# Fitting a Nanobody to a DUF2147 Domain, One Mutation at a Time

The target is a DUF2147 domain-containing protein from Alphaproteobacteria; the sequence here may be one domain of it. The binder is a nanobody of 113 residues. Every structure and every binding effect below is a computer prediction, not a laboratory measurement.

Target sequence: MTASAAATDVFGVWATKDGTGHVEIAPCGQSACGTVIWGEPGSGAPTDEKNPDPALRSRQIIGLRILGNFTRSPSGWVNGRIYDPKSGNTYRSEMAAQANGALHVKGCIAPMLCRTEVWRRVR

Starting nanobody: QVQLQESGGGLVQPGGSLRLSCAASGTDLSRNPNGWYRQAPGKERELVASINTLGNTNYAESVEGRFTISRDNVKNTLYLQMNSLKPEDTAMYYCRDFGTGSWGQGTQVTVSS

The predicted pose of the binder on its target:
């Protein structure tokens, strides 16, 4: 028998919506944390140059934590944060593994103003 | 068939050390996050330490500075070095591969004078 979606939950390696990045999600304390482990050559800058804090702009995108501070709930992982290095924005986030094997990653710029992206499992 | 086999548990006095091993077959530990959990009697299973594919580690606050997770990708084996052991570290310890969701059978650690 193969592992079910419940057995792996959100953990593992995911391709972002446009396929240009891979994010690895692993447990961190009672939370889940996502780290960029690959970026398609030419799809963006190799450094965090859009960060609003100039002191952080030289850090590498590969190895950067972009998902964190989630609380586990029956419906998924809630009240977290996602950082988008292409824009420099941080959003309130939720994520939940789906029965079809996809990961729904929701980001909210304001209360009631949210988008959901669909990420696909790489491994 | 994924198999995770823990070893290295035992009885130690407070302040002692143990090294736990988790040998894996049927999965490549280097391709996904891995972790050690523990479950003490009457308590829920809790994450103790995790390591991701880049080698980044994370620890429960109660073990930080005393425990070290590592992985040998050649031997396909996950380790937990446990130093300065305390009675509250007494638990069944399990390894987990997050790529498959698989658990080992567990190894008992007992810290008692």
């Amino acid at each position: 028998m193969t592992a079910s979606a419940a057995a792996t939950d959100v953990f593992g390696v995911w391709a972002t919506k446009d396929g240009t990045g891979h994010v690895e999600i692993a447990p961190c304390g009672q939370s889940a944390c996502g780290t960029v482990i690959w970026g398609e050559p030419g799809s963006g800058a190799p450094t965090d140059e859009k960060n609003p804090d100039p002191a952080l702009r030289s850090r590498q995108i590969i190895g950067l934590r972009i998902l964190g501070n989630f609380t586990r709930s029956p419906s998924g992982w809630v009240n977290g944060r996602i950082y988008d290095p292409k824009s420099g924005n941080t959003y309130r986030s939720e994520m939940a593994a789906q029965a079809n094997g996809a990961l729904h990653v929701k980001g909210c710029i304001a209360p009631m103003l949210c988008r959901t992206e669909v990420w696909r499992r790489v491994r | 068939q994924v198999q995770l086999q823990e070893s290295g548990g035992g009885l130690v006095q407070p302040g002692g050390s143990l090294r736990l091993s988790c040998a894996a077959s049927g999965t490549d530990l280097s391709r996904n996050p891995n972790g050690w959990y523990r479950q003490a009697p009457g308590k829920e299973r809790e994450l103790v330490a995790s390591i991701n594919t880049l080698g980044n580690t994370n620890y429960a606050e109660s073990v930080e500075g005393r425990f070290t997770i590592s992985r040998d990708n050649v031997k396909n084996t996950l380790y937990l070095q446990m130093n300065s052991l305390k009675p509250e570290d007494t638990a069944m310890y399990y390894c987990r591969d997050f790529g498959t969701g698989s658990w080992g059978q567990g190894t008992q650690v007992t810290v008692s004078s």

## The site and the starting contacts

The site combines strand residues (Gly12, Val13, Glu24 to Cys28, Arg121 and Arg123) with loop residues (Asp9, Phe11, Gly29 and Gln30). It offers a nonpolar patch around Phe11 and Pro27, an acidic residue at Glu24 and basic ones at Arg121 and Arg123. All three CDRs of the nanobody reach it, helped by Leu47 from the framework.

## CDR1 and CDR2 at Arg123 and Glu24

Problem: In CDR1, the binder's Arg31 lies against the target's Arg123 and bonds to it through its backbone, although both carry positive charge. In CDR2, Asn52 hydrogen-bonds to Glu24. What happens with R31L and N52A together?

Solution: Predicted binding is weaker, so the starting design remains the best design so far. The model gives no reliable placement for the variant, and new contacts cannot be read. One likely factor is that alanine cannot replace asparagine's side-chain hydrogen bond to Glu24, but the pair does not show which mutation matters more.

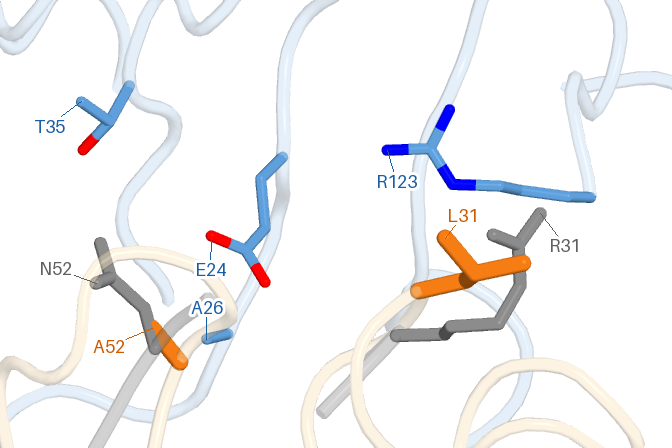
Close-up of R31L and N52A near target residues Glu24 and Arg123, with the old side chains in gray, the new ones in orange and the target's residues in blue. Here and below, any dashes link polar atoms that lie close in one sampled model; the text counts only contacts that most of the models share.

## The CDR3 aromatic at Phe11 and Pro27

Problem: The binder's Phe98, in CDR3, rests on the target's Phe11 and Pro27. Does a larger aromatic ring, F98W, suit this patch?

Solution: The mutation is expected to enhance affinity, and Trp98 is carried forward. It keeps both contacts, and its backbone gains a hydrogen bond to Arg121. The pose shifts: Pro33 now touches Gly12 instead of Ala26, while Asn52 loses its hydrogen bond to Glu24. The likely reason is tryptophan's larger nonpolar surface.

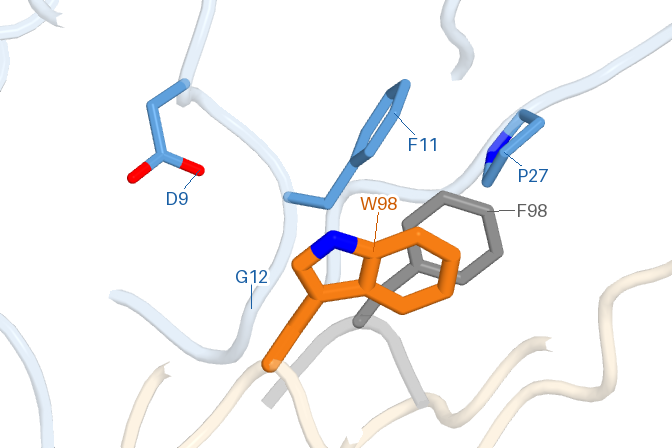
Close-up of F98W near target residues Phe11 and Pro27.

## The CDR1 tip beside Arg123

Problem: In the shifted pose, the binder's Arg31 makes only slight contact with the target's Val13 and Arg123. Would the neutral side chain of R31N serve better?

Solution: Predicted binding is much weaker, and Arg31 stays. The model finds no dependable pose for this variant. The contacts do not explain the size of the loss, since Arg31 was touching so little and asparagine removes a like charge.

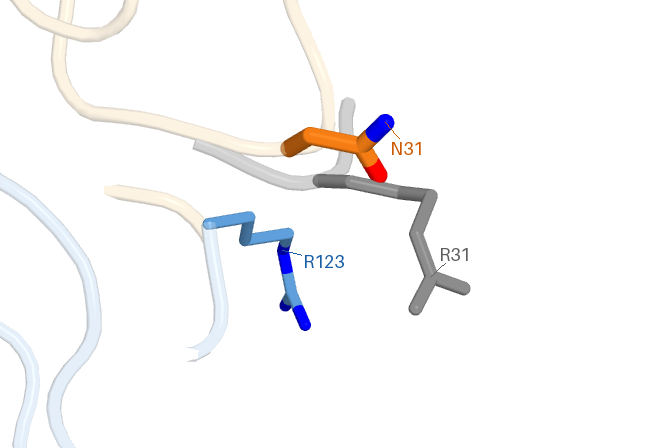
Close-up of R31N near target residue Arg123.

Problem: Now R31N is paired with N32K. Arg31 still has only slight contact with the target, and its neighbor Asn32 lightly touches Gly12, Val13 and Glu24. Does the second mutation change the picture?

Solution: With both mutations, predicted binding is stronger than for the best design so far, and both are kept. Asn31 lies against Arg123 and bonds to it through its backbone, and Lys32 also packs there. Pro33 regains Ala26, while Leu47 and Trp98 lose their packing on Pro27. Because R31N alone did badly, the gain appears to depend on Lys32. Charge does not explain it, as lysine and Arg123 are both positive.

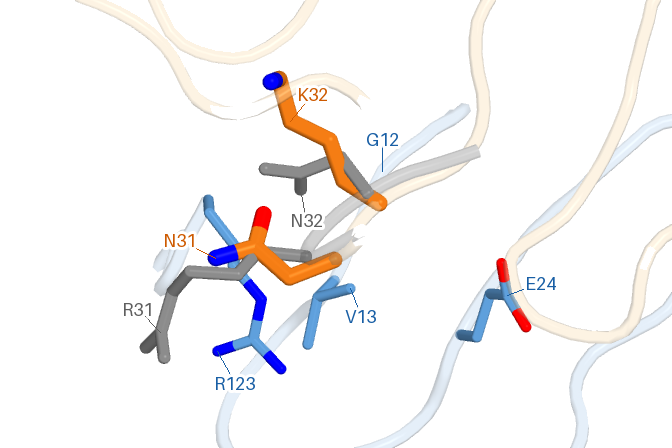
Close-up of R31N and N32K near target residues Glu24 and Arg123.

Problem: The binder's Asn31 now packs on the target's Arg123 and holds it with a backbone hydrogen bond. Can N31Q, with the same amide on a longer side chain, do as well?

Solution: This variant is expected to reduce affinity, so Asn31 stays. Gln31 shows the same contacts with Arg123, which therefore do not account for the drop. The extra length and flexibility of glutamine may carry a cost.

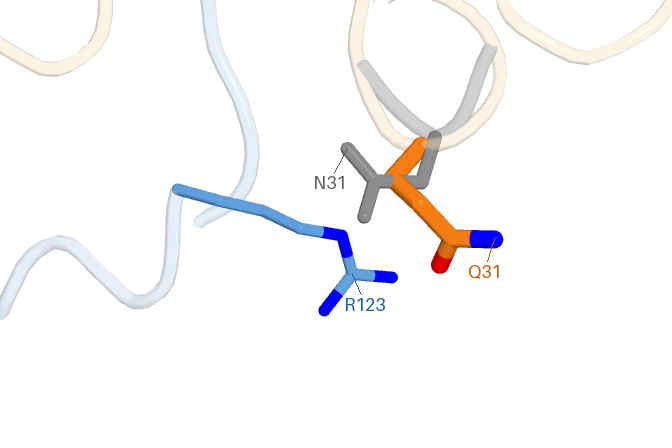
Close-up of N31Q near target residue Arg123.

## The flanks: Pro33, Ser50, Asn58 and Arg96

Problem: The binder's Pro33 packs on the target's Gly12, Glu24 and Ala26. In CDR3, Arg96 forms a salt bridge with Asp9 and hydrogen-bonds to the backbone of Ala5. What do P33L and R96I do?

Solution: Predicted binding falls sharply, and neither mutation is kept. No trustworthy pose emerges to show new contacts. Isoleucine has no charge to pair with Asp9, a likely part of the loss, though P33L may contribute too.

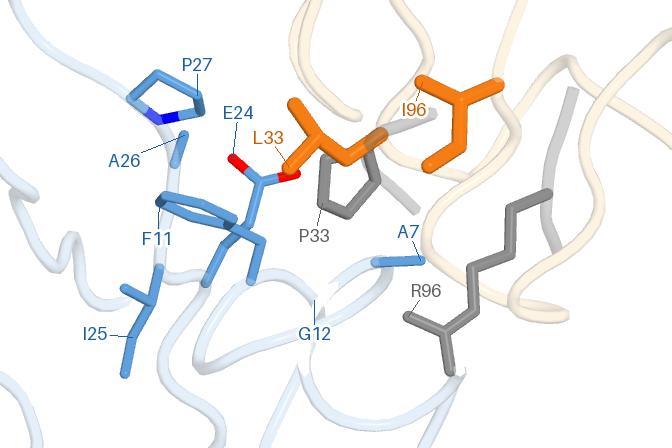
Close-up of P33L and R96I near target residues Gly12, Glu24 and Ala26.

Problem: In CDR2, the binder's Ser50 packs on the target's Pro27. Asn58 touches Pro27 and Cys28, and its side chain hydrogen-bonds to the backbone of Gly29. Can S50R and N58F improve this edge?

Solution: The pair is expected to reduce affinity greatly, and the best design so far is unchanged. The model cannot settle on a pose. Phenylalanine cannot make asparagine's side-chain hydrogen bond, which may explain part of the result; the share due to S50R is unknown.

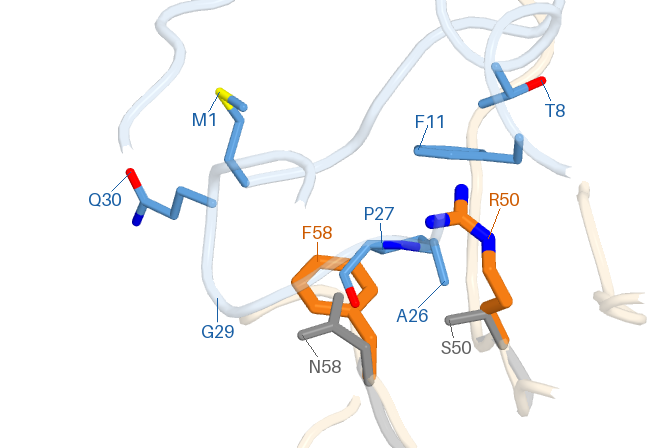
Close-up of S50R and N58F, laid onto the earlier design's pose, near target residues Pro27 and Gly29.

## CDR1 and CDR2 working together

Problem: N31L and N52A are tried together. The binder's Asn31 packs on the target's Arg123 and bonds to it through its backbone, while Asn52 now only grazes Glu24 and Ala26. Are these two polar side chains needed?

Solution: Predicted binding is much weaker, and both asparagines stay. Leu31 and Ala52 keep the contacts their predecessors had. Elsewhere, Leu47 gains Pro27, but Pro33 loses Ala26 and Tyr37 loses a hydrogen bond to Thr8. A nonpolar leucine may suit charged Arg123 poorly, although the pairing leaves this open.

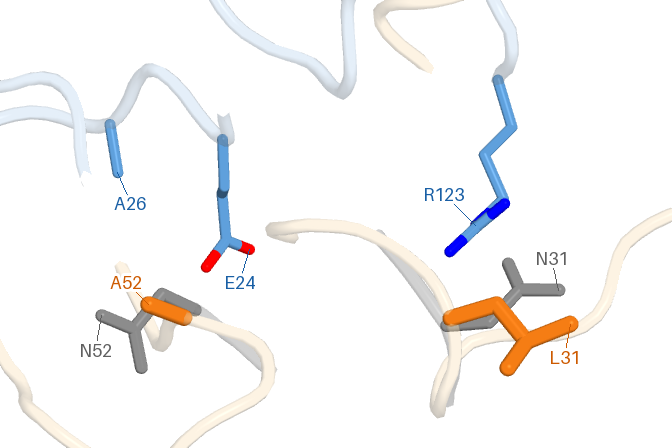
Close-up of N31L and N52A near target residues Glu24 and Arg123.

Problem: The binder's Thr53 packs on the target's Glu24 and hydrogen-bonds to it through both backbone and side chain. Its neighbor Leu54 has no steady contact with the target. Can both be trimmed, with T53S and L54G?

Solution: Predicted binding is stronger, and both mutations join the best design so far. Ser53 keeps both hydrogen bonds to Glu24 but loses the packing, and Gly54 still makes no steady contact. Pro33 gains Phe11 and Leu47 gains Pro27, while Tyr37 loses Thr8. Serine probably works because it retains threonine's hydroxyl, but the gain cannot be divided between the two mutations.

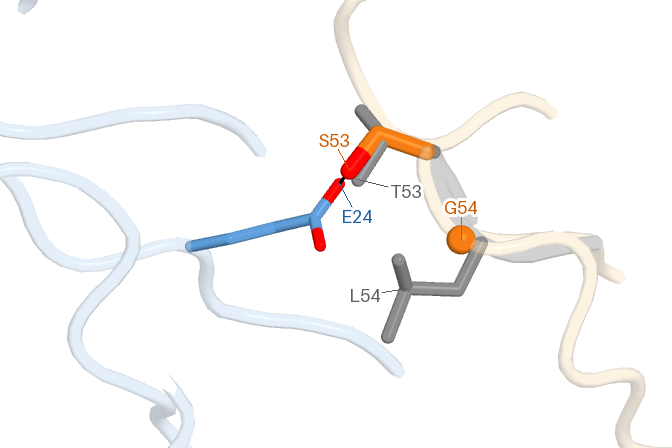
Close-up of T53S and L54G near target residue Glu24.

Problem: In the updated design, the binder's Asn31 also hydrogen-bonds to the target's Arg123 through its side chain, and Ser53 holds Glu24 through backbone and side chain. Could the nonpolar pair N31L and S53F gain more by packing?

Solution: The variant is expected to reduce affinity sharply and is set aside. Phe53 does pack on Gly12, Val13, Glu24 and Arg123, and keeps the backbone bond to Glu24. But the pose shifts, Leu31 loses steady contact, Lys32 leaves Arg123, and Pro33 leaves Phe11 and Gly12. The likely reason is that neither new side chain can hydrogen-bond to these charged residues.

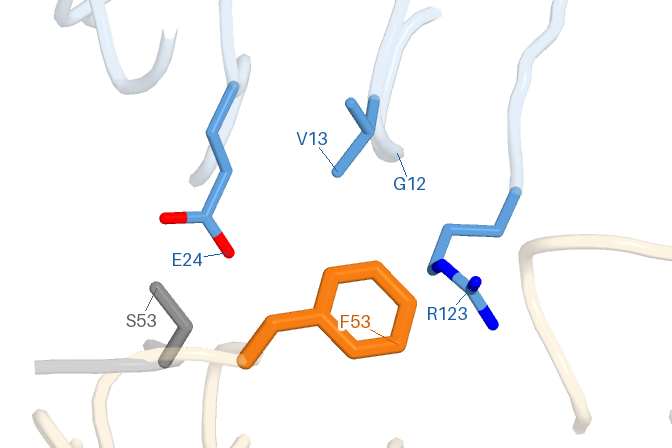
Close-up of S53F near target residues Gly12, Val13, Glu24 and Arg123.

Problem: N31D places a negative charge near the target's Arg123, where the binder's Asn31 packs and hydrogen-bonds. S53G removes the side chain that bonds to Glu24. Does the new charge make up for the missing hydroxyl?

Solution: It does not appear to: predicted binding is far weaker, and Asn31 and Ser53 remain. Asp31 and Gly53 keep only their backbone bonds, to Arg123 and Glu24 respectively. The pose shifts and Pro33 loses Phe11. Glycine has no side chain to bond with Glu24, a probable part of the loss.

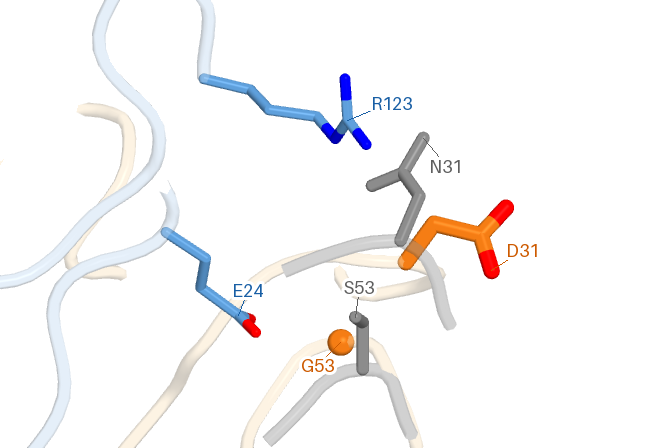
Close-up of N31D and S53G near target residues Glu24 and Arg123.

Problem: The binder's Ser50 packs on the target's Pro27, and Ser53 hydrogen-bonds to Glu24. How do S50V and S53D fare?

Solution: Computed binding drops by a large margin, so both serines stay. The variant has no well-defined pose. Aspartate would bring a negative charge toward negative Glu24, so repulsion is a reasonable guess, but S50V could also be at fault.

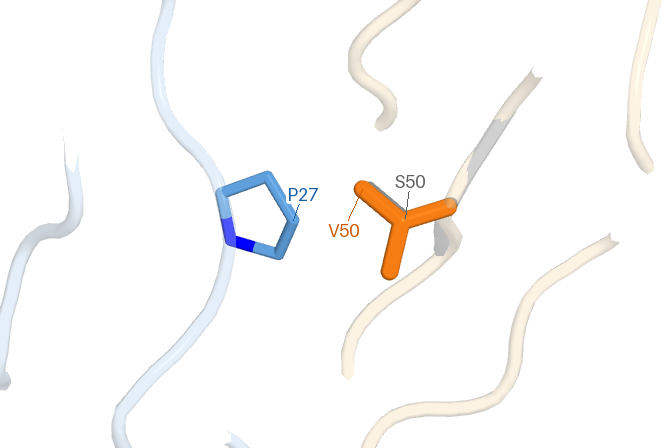
Close-up of S50V, laid onto the earlier design's pose, near target residue Pro27.

## From the center of CDR1 to the outer edges

Problem: The binder's Asn31 packs on and hydrogen-bonds to the target's Arg123, while Pro33 touches Phe11, Gly12, Glu24 and Ala26. What follows from N31R and P33A?

Solution: Affinity is expected to be much lower, and the mutations are not adopted. The modelled placement is too uncertain to interpret. With Lys32 already beside Arg123, Arg31 would add another positive charge, a possible cause that P33A prevents us from isolating.

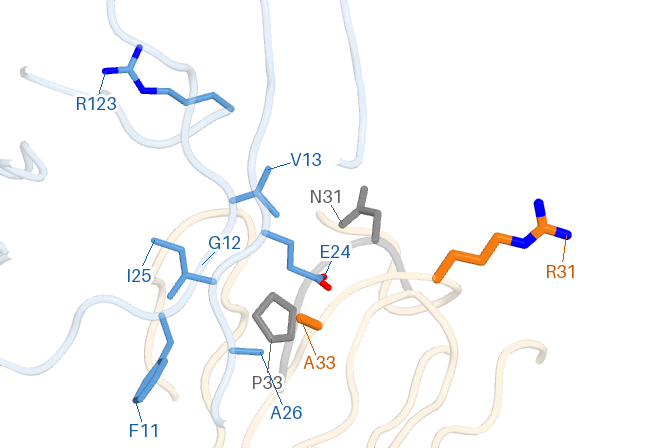
Close-up of N31R and P33A near target residues Phe11, Glu24 and Arg123.

Problem: The binder's Asn58 packs on the target's Pro27, Cys28 and Gly29 and hydrogen-bonds to the backbone of Gly29. Arg96 forms a salt bridge with Asp9. Can N58R and R96M replace them?

Solution: Predicted binding is much weaker, and the best design so far keeps both residues. The model offers no clear new interface. Methionine is uncharged and cannot form the salt bridge, which probably hurts, but N58R changed alongside it.

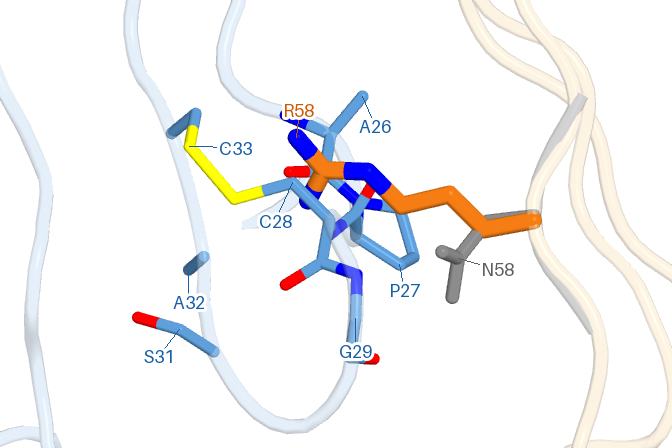
Close-up of N58R, laid onto the earlier design's pose, near target residues Pro27, Cys28 and Gly29.

Problem: P33A shrinks the binder residue that packs on the target's Phe11, Gly12, Glu24 and Ala26. R96Y swaps the partner of Asp9 for an aromatic. Is this a workable trade?

Solution: The prediction says no, by a wide margin, and Pro33 and Arg96 stay. Again, no pose is firm enough to read. Tyrosine normally carries no charge to pair with Asp9, and alanine offers less surface than proline; either could matter.

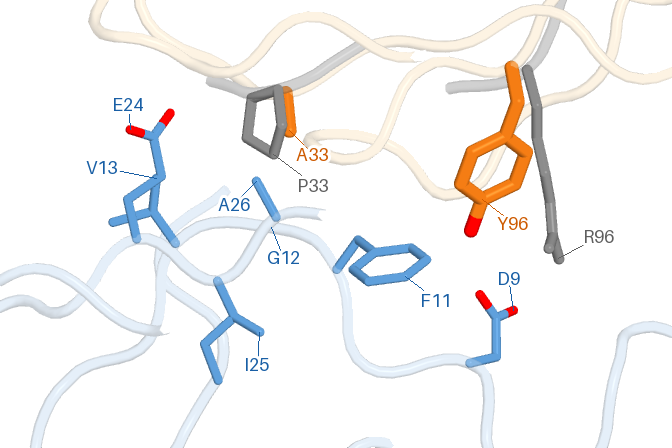
Close-up of P33A and R96Y, laid onto the earlier design's pose, near target residues Asp9, Phe11 and Glu24.

Problem: N58F returns, this time with G99Q. The binder's Asn58 packs on the target's Pro27, Cys28 and Gly29 and bonds to Gly29's backbone; Gly99, in CDR3, makes only slight contact with Arg121 and Arg123. Does the new pairing help?

Solution: A large loss of affinity is expected, and neither mutation is kept. The variant's position on the target is unresolved. As before, phenylalanine cannot supply asparagine's side-chain hydrogen bond, though G99Q may also play a part.

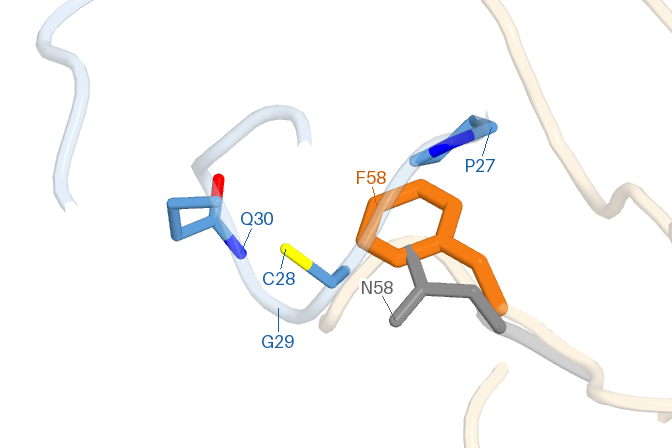
Close-up of N58F, laid onto the earlier design's pose, near target residues Pro27, Cys28 and Gly29.

Problem: The binder's Ser50 packs on the target's Pro27. What does the slightly larger S50T do on its own?

Solution: Predicted binding is essentially unchanged, and the best design so far keeps Ser50. Thr50 still packs on Pro27, although Leu47 no longer does. The two residues are both small and carry a hydroxyl, which probably makes them interchangeable here.

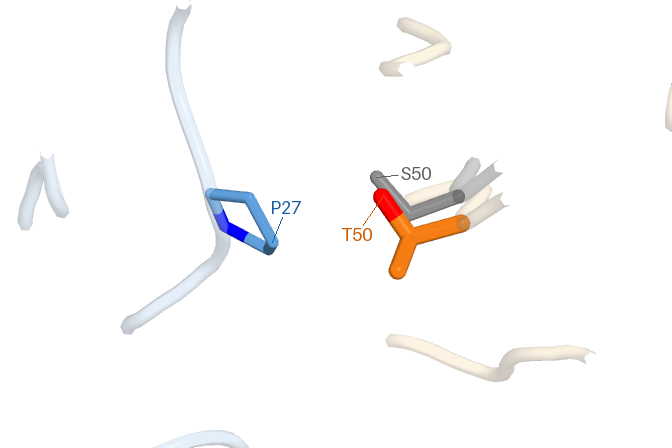
Close-up of S50T near target residue Pro27.

Problem: The binder's Lys32 packs on the target's Arg123, and Gly99 lightly touches Arg121 and Arg123. Would K32E, with its opposite charge, and G99N do better?

Solution: Predicted binding is far weaker, leaving Lys32 and Gly99 in place. No confident arrangement is available to explain why. Simple charge matching would have favored glutamate near Arg123, so the cause remains open, and G99N may be involved.

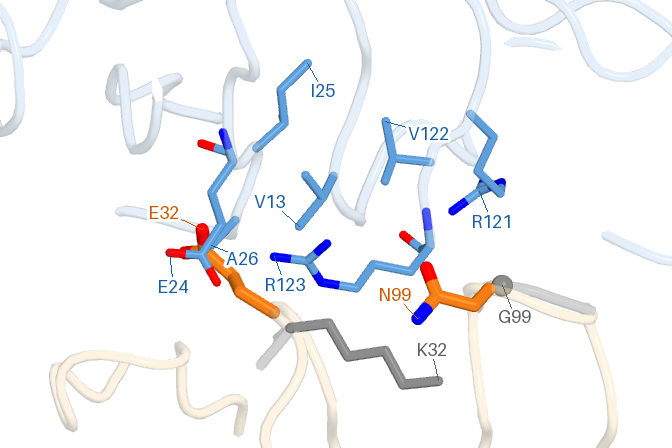
Close-up of K32E and G99N, laid onto the earlier design's pose, near target residues Arg121 and Arg123.

Problem: The binder's Asn31 packs on and hydrogen-bonds to the target's Arg123, while Ser53 hydrogen-bonds to Glu24. Can the larger side chains of N31Y and S53Q keep these contacts?

Solution: The pair is expected to reduce affinity strongly and is not carried forward. Tyr31 packs on Val13 and Ile37, and Gln53 holds Glu24, but each keeps only the backbone hydrogen bond of the residue it replaces. The pose shifts, and Pro33 loses Phe11, Gly12 and Ala26. The added bulk probably disturbs a close fit.

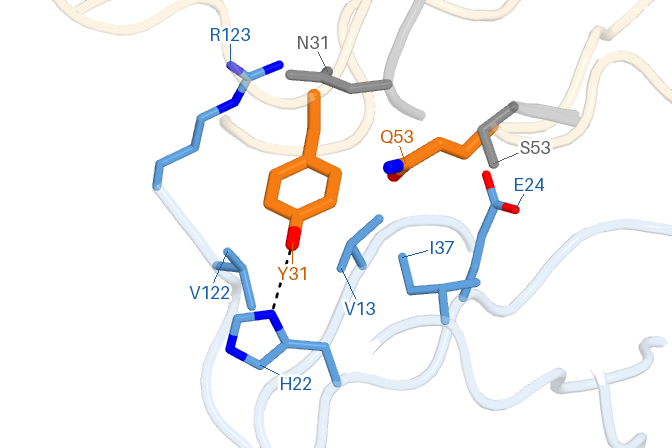
Close-up of N31Y and S53Q near target residues Val13, Glu24, Ile37 and Arg123.

## The overall best design

The overall best is the design carrying R31N, N32K, T53S, L54G and F98W. Its predicted binding is far stronger than the starting nanobody's.

Best design: QVQLQESGGGLVQPGGSLRLSCAASGTDLSNKPNGWYRQAPGKERELVASINSGGNTNYAESVEGRFTISRDNVKNTLYLQMNSLKPEDTAMYYCRDWGTGSWGQGTQVTVSS

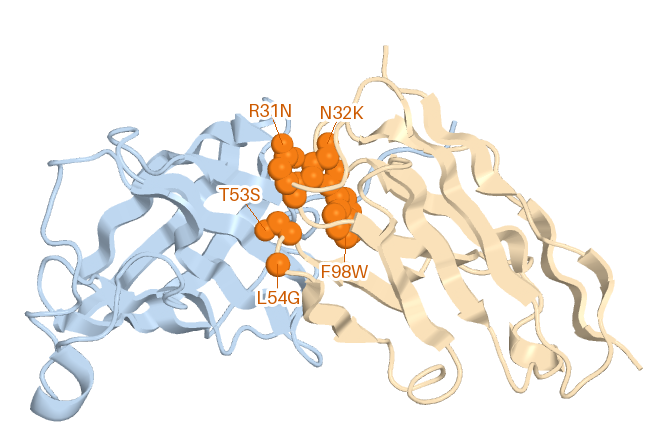
The whole final complex, with the target in pale blue, the binder in pale orange and the side chains that differ from the start as orange spheres.

## What this target wants from a binder

The predictions favor a broad aromatic at position 98, where tryptophan meets Phe11. Beside Arg123 they favor asparagine at 31 together with lysine at 32. Glutamine alone at 31 is weaker, and leucine, aspartate, arginine and tyrosine all fail in pairs.

At Glu24, position 53 needs a small side chain with a hydroxyl. Serine serves well, while phenylalanine, glycine, aspartate and glutamine all lose, each alongside another mutation. Position 50, against Pro27, accepts serine or threonine; arginine and valine appear only in losing pairs.

At the edges, the predictions favor asparagine at 58 for Gly29's backbone, a positive arginine at 96 for Asp9, and proline at 33 against the surface from Phe11 to Ala26. Every replacement tried at these three positions came in a much weaker pair, so the evidence is consistent but shared.

What to avoid, then, is losing the charge at 96, placing bulky or acidic side chains at 53, and judging position 31 without its neighbor at 32. Extra packing does not reliably make up for lost polar contacts.